The target is the NinB protein.

Target sequence: MQGIGNVKSITRDFITGKAIVAVQFDSVLPQELQNLSNQEKYQITIDKPRKKRSLDANGMLWACIGEIAATLNVDKWQIYLQMLKRYGKYTYIVVKENVVDAVKRQWRECEVIGEIDIHGSKGIQMLCYFGSSTYDSKEFSVLLNGVIAEMQDIGLQPPPSKEMRKALERLEKNEQNKIGTG

Starting binder sequence: MNEDDYESALRAAKEIAKRNDPESTDDIEIEYPTGSAALFRLDGRQYLLLRTPDGEWELVELL

The two are predicted to dock like this:
Amino acid sequence: MQGIGNVKSITRDFITGKAIVAVQFDSVLPQELQNLSNQEKYQITIDKPRKKRSLDANGMLWACIGEIAATLNVDKWQIYLQMLKRYGKYTYIVVKENVVDAVKRQWRECEVIGEIDIHGSKGIQMLCYFGSSTYDSKEFSVLLNGVIAEMQDIGLQPPPSKEMRKALERLEKNEQNKIGTG
Amino acid sequence: MNEDDYESALRAAKEIAKRNDPESTDDIEIEYPTGSAALFRLDGRQYLLLRTPDGEWELVELL
């Protein structure tokens, strides 16, 4: 069991003389709590988090998806695809029928949604979903907020609002630099 | 996901941009939905690249 959190209180058991440290976790998997036993001995370590770098927006998204996946006991990739379908970015393309299988092989998250007549020729309309690393700041915010809503619906604690805001602001600033200077 | 795949798709997209307009910018942004498919926009038009079995990129005609 590991997590990020804070010390809520430090007290002493007057009978045994042992220290009691109450900790609050920002987020913890319900299964990890269920696996704790008061009849087991644990090695306990409390460290200040090593701050190499704040999670960027993409890292925060995958952390959230990972918590959902672990809670639901579902593959992380499957949760990601469901989030892209509900909150993500997609595009429509129209291709010749003989290209459809090639698109499906190389862009697996896509669907044939119909046939379209293009100047007397048969076109196949496909709905194709994008990976979150390609989103602009607005699109990414929509996706991240949707994932956070899903976390709340299943009783998980979302990332702190301050950290989420910082990550989104950094993403927006990087996007402005690309547009403005490049 | 792989940075090497992204860079090769970006090179292929830049070659296409130079063929279409030799004065086009070097700043192309790849939308990279998988390790084997890449979209980019050039002058408001969308282009699709699919990875070949040989590991190269092939431009797919969009209708």

All structures and binding outcomes described here came from a structure prediction model, and none was measured.

## Trial 1

L50Q+R51L+L63I was predicted to be strongly deleterious. In the parent, the starting design, L50 lay against the target's helical A102, V103 and Q106, while R51 only grazed Q106. The binder's terminal L63 made a backbone hydrogen bond with target V94 and rested against V94, V95 and K96. The variant could not be placed reliably. A polar glutamine beside alanine and valine may have been costly, though the three changes cannot be separated.

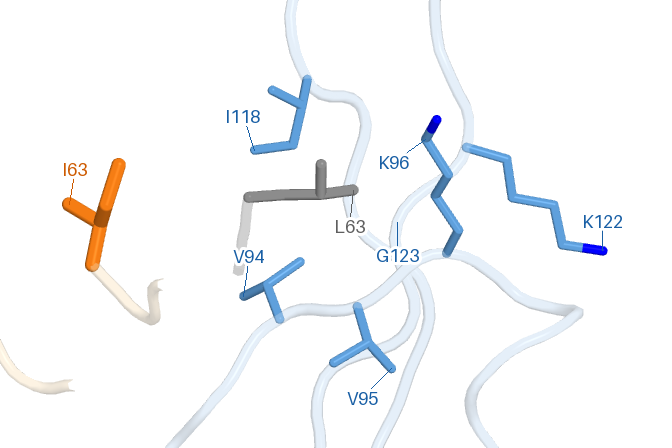
L63I overlaid on the parent's pose near target V94, V95 and K96, with the old side chain gray, the new one orange and target residues blue. Throughout, dashed lines are the polar contacts of just the one model drawn; some don't hold up in repeat predictions, and the text doesn't count them.

## Trial 2

E31Q+T34I+L63D gave a much poorer predicted binder, with no dependable pose. Binder E31 had touched target F130, and T34 had contacted target W107 while hydrogen bonding to the backbone of Q106. Isoleucine lacks threonine's hydroxyl, and aspartate put a charge where leucine had met the target's valines. Either could have contributed.

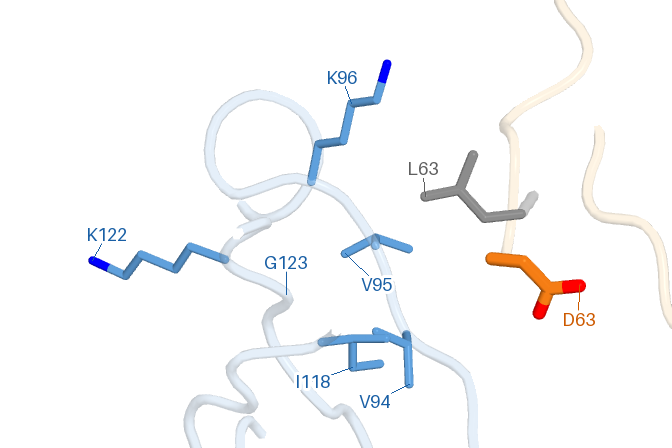
L63D beside target V94, V95, K96 and I118.

## Trial 3

E31N+S36Y was predicted to be deleterious. The binder's loop residue S36 had hydrogen bonded to target Q106, including its backbone. Tyrosine carries its hydroxyl much farther out and may not have fitted, while the shorter N31 may have fallen short of target F130. The pose was too uncertain to check either idea.

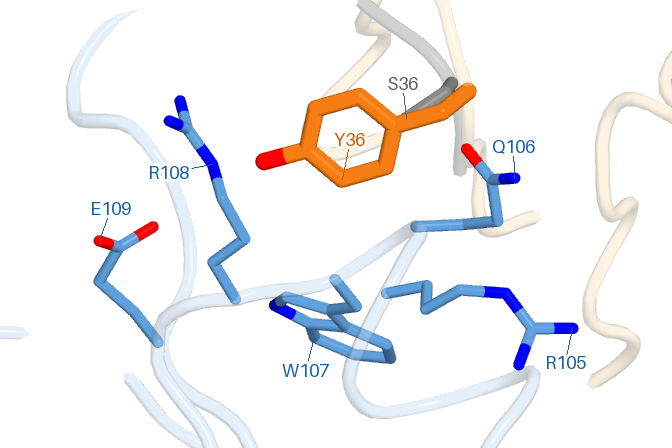
S36Y overlaid on the parent's pose near target R105, Q106 and W107.

## Trial 4

Q46I+R51Q also made a poorer predicted binder, whose position on the target was uncertain. Both residues sat on the binder's third strand, Q46 brushing target T91, Y92 and I93, and R51 brushing Q106. Such light contacts do not explain the loss.

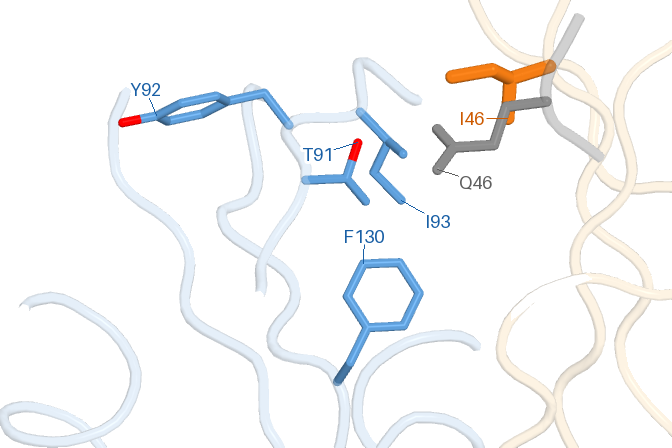
Q46I beside target T91, Y92, I93 and F130.

## Trial 5

T34L+S36T+L63W was predicted to be highly deleterious, and no reliable complex emerged. Threonine preserved a hydroxyl at binder position 36, but leucine removed the one at 34, next to target Q106. Tryptophan may also have been too bulky for the place L63 occupied along target V94 to K96. None of these effects was isolated.

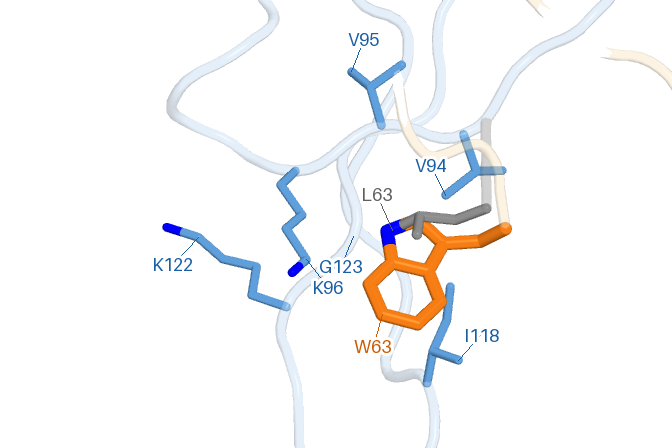
L63W beside target V94, V95, K96 and I118.

## Trial 6

With A37Y+E61L+L63D, the design became a far poorer predicted binder and lost its defined pose. Binder A37, on the second strand, had sat against target W107, where a tyrosine ring might be crowded. E61L removed the charge needed for a salt bridge with target K96, and L63D again took away the terminal hydrophobic side chain.

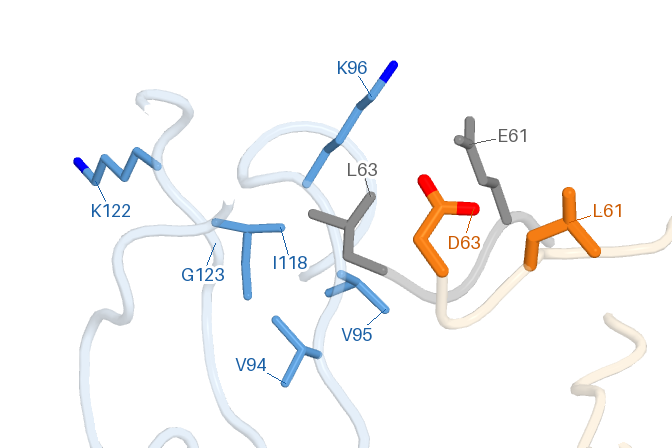
L63D+E61L overlaid on the parent's pose near target V94, V95 and K96.

## Trial 7

E29R+S36T+P53E was predicted to be beneficial, and this variant became the parent. Binder positions 29 and 53 had no persistent target contact before or after. T36 kept serine's hydrogen bond to the backbone of target Q106 and still leaned against that residue, although the other hydrogen bond to Q106 disappeared. Meanwhile the binder's unchanged Y32 gained contacts with target W107 and T134. Bringing that aromatic ring into the interface may explain the gain, but which change did so is unclear.

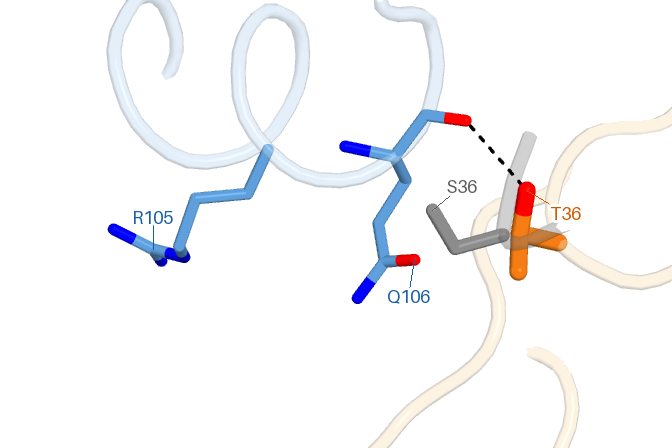
S36T beside target R105 and Q106.

## Trial 8

A37F+E61V+L63K yielded a much poorer predicted binder that could not be positioned with confidence. As in trial 6, a large ring replaced the alanine facing target W107, and the salt bridge partner of target K96 was removed. Binder L63, which in this parent also reached target I118, became a lysine, potentially repelled by K96. Any of these could have hurt.

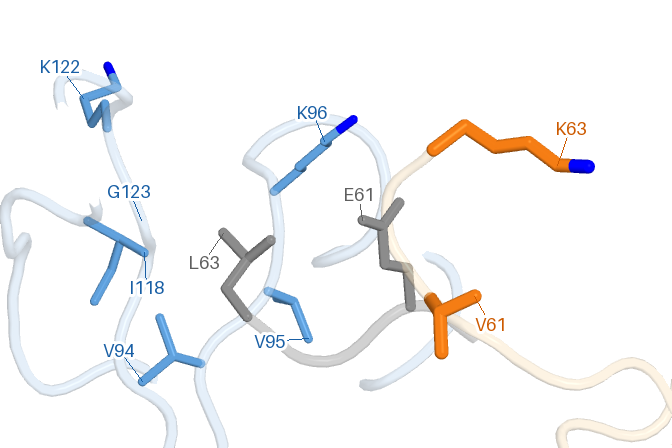
L63K+E61V overlaid on the parent's pose near target V94, K96 and I118.

## Trial 9

R29K+Y32F+L50F was predicted to be neutral, so the parent was kept. Binder Y32 had lain against target W107, F130 and T134 and hydrogen bonded to E109, whereas F32 showed only a backbone hydrogen bond to T134. F50 still touched target V103 and Q106 but lost A102, and K29 remained out of contact.

Elsewhere, binder T36 stopped leaning on target Q106, but P33 picked up target W107 and F130, and E31 formed a salt bridge with target K89. These gains may have offset the losses, with proline taking over the aromatic surface that tyrosine had covered.

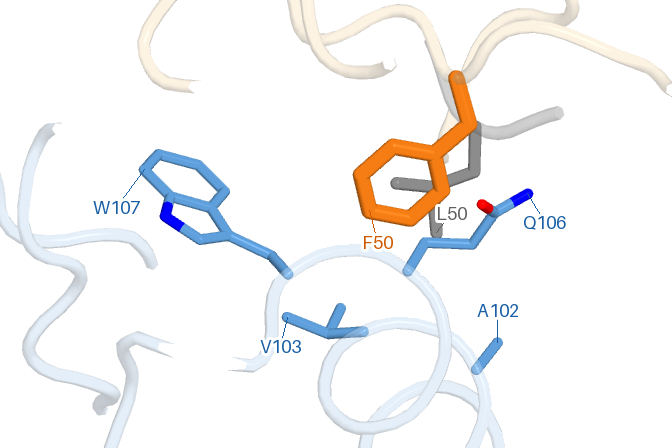
L50F beside target A102, V103, Q106 and W107.

## Trial 10

P33A+A37V was predicted to be strongly beneficial, and both changes were carried into the new parent. Binder A37 had touched only target W107, while V37 reached both W107 and Q106. Valine suits a strand and adds a little nonpolar surface, so it plausibly filled a space too small for the rings tried earlier.

Binder P33 had no lasting contact in the previous parent, and A33 only skimmed target T134, though removing proline may have relaxed the first strand. The credit belongs to the pair, and the gain came despite losing a hydrogen bond between binder Q46 and target T91.

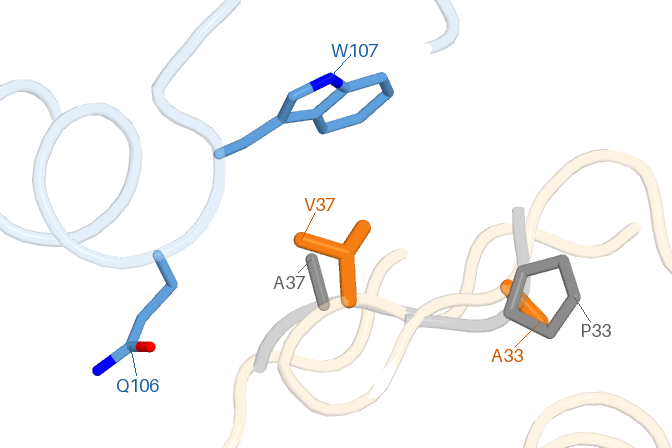
A37V+P33A beside target Q106 and W107.

## Trial 11

M1Q+L48N produced a far poorer predicted binder with no trustworthy pose. Binder M1 had made a backbone-to-backbone hydrogen bond with target T134, which glutamine could in principle keep. L48 had rested against target W107, and the small, polar asparagine is a poor substitute against an indole ring. That makes L48N the likelier cause, though it was not tried alone.

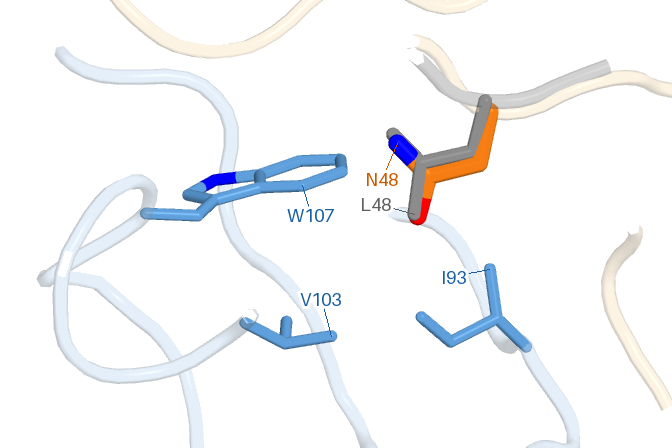
L48N overlaid on the parent's pose near target I93, V103 and W107.

## Trial 12

Y47K+R51L+T52N was predicted to be severely deleterious, leaving the binding mode unresolved. All three changes lay on the binder's third strand, where Y47 and T52 had no regular target contact. R51 hydrogen bonded to target Q106 through its own backbone, which leucine retains. The contacts offer little explanation, but the strand carrying binder L48 and L50 may have been disturbed.

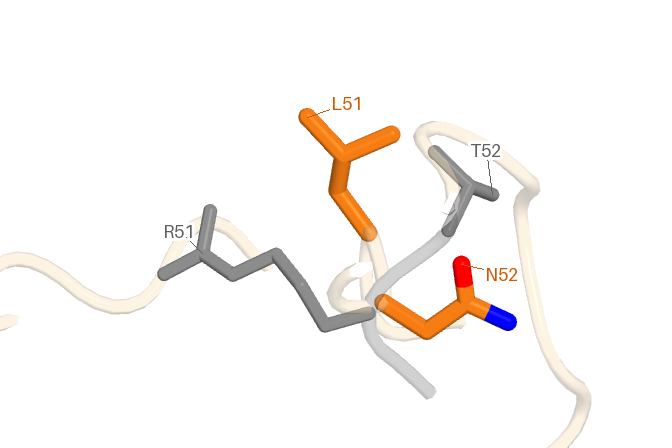
R51L+T52N overlaid on the parent's pose, with no target residue close enough to draw.

## Trial 13

D21G+Y47K+R51L likewise gave a much poorer predicted binder without a settled pose. D21 lay in a binder loop with no consistent target contact. Y47K and R51L were shared with the previous trial, which cast suspicion on them without distinguishing between them.

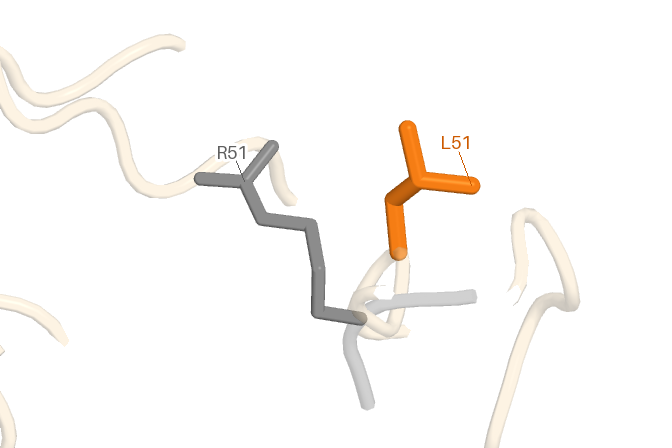
R51L overlaid on the parent's pose, with no target residue within drawing distance.

## Trial 14

P22F+Y47K was predicted to be strongly deleterious, and again the complex was ill defined. Neither binder residue had held a contact with the target. Since R51 was intact this time, Y47K was the common factor in three large losses. The tyrosine may support the binder's own fold in a way that a charged, flexible lysine cannot.

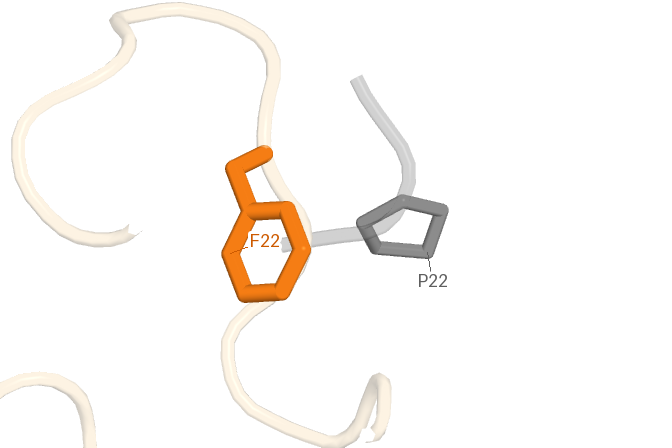
P22F overlaid on the parent's pose, with no target residue near enough to show.

## Trial 15

P22F+G35P was predicted to be neutral and was not kept. Both binder loop positions stayed free of lasting target contacts, and binder Q46 regained its hydrogen bond to target T91 without evident benefit. Because P22F was tolerated here, Y47K became the more probable cause of the loss in trial 14.

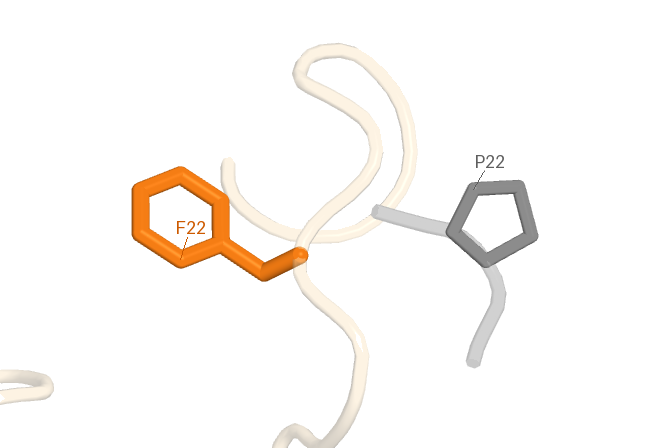
P22F, with the old binder overlaid on the new pose and no target residue close enough to draw.

## Trial 16

Y6R+Q46P+L59Y was neither a better nor a poorer predicted binder, and the parent stood. Binder positions 6, in the first helix, and 59, in the fourth strand, made no stable target contact in either form. P46 gave up glutamine's faint contact with target T91, Y92 and I93, and binder V37 no longer touched target Q106. Neither contact appeared essential, and tolerance of proline at 46 suggests that R51Q may have mattered more in trial 4.

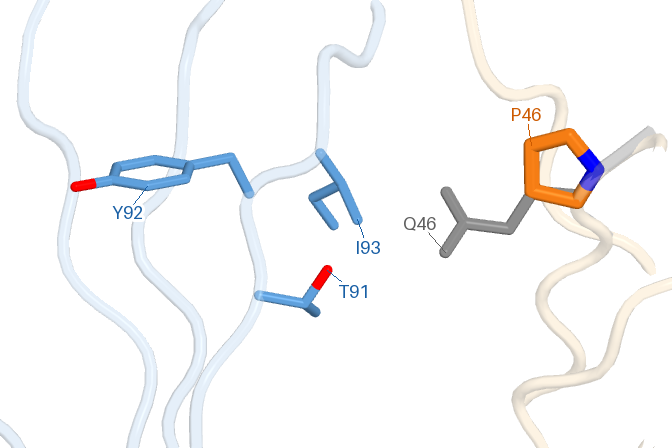
Q46P beside target T91, Y92 and I93.

## Trial 17

D43R+T52N was predicted to be neutral, leaving the parent in place. Neither binder position engaged the target steadily before or after, and binder L63 lost its contact with target I118 at no apparent cost. Tolerance of T52N here fits the idea that the other changes drove the loss in trial 12.

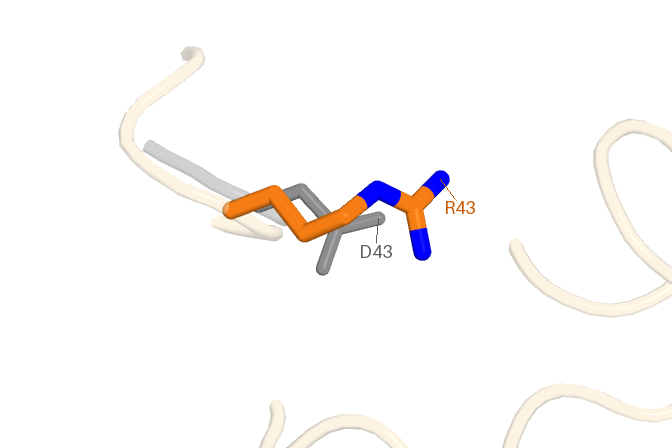
D43R, with no target residue near enough to be drawn.

## The final design and what NinB favors

The best design was that of trial 10, carrying E29R+P33A+S36T+A37V+P53E. It was a far better predicted binder than the start, with a confidently modelled interface.

Final binder sequence: MNEDDYESALRAAKEIAKRNDPESTDDIRIEYATGTVALFRLDGRQYLLLRTEDGEWELVELL

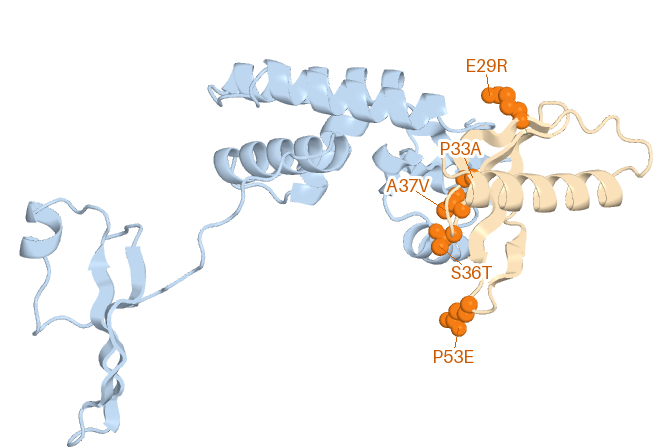
The whole final complex, with the target pale blue, the binder pale orange and side chains that differ from the start as orange spheres.

The predictions favor a largely hydrophobic face over target W107 and F130. Binder Y32 covered both, V37 and L48 met W107, and L39 met F130. Position 37 appears to suit a compact nonpolar side chain such as valine, paired here with alanine at 33. Position 50 suited leucine against target A102, V103 and Q106, although phenylalanine at both 32 and 50 was tolerated in an earlier parent.

Around that face, the predictions favor a small hydroxyl-bearing residue at binder position 36 to hydrogen bond with the backbone of target Q106. Further hydrogen bonds came from the backbones of binder R51, to Q106, and M1, to target T134. At the binder's tail, the preferred arrangement was an acidic E61 paired with target K96, and leucines at 62 and 63 along target I93 to K96, with L63 hydrogen bonded backbone to backbone with V94.

The changes to avoid are large rings at binder positions 36 and 37, polar side chains at 48 and 50, and lysine at 47, even though that position made no steady target contact. Every variant that replaced binder E31, T34, R51, E61 or L63 was also a poorer predicted binder. All of these changes came in combinations, so each individual warning remains an inference.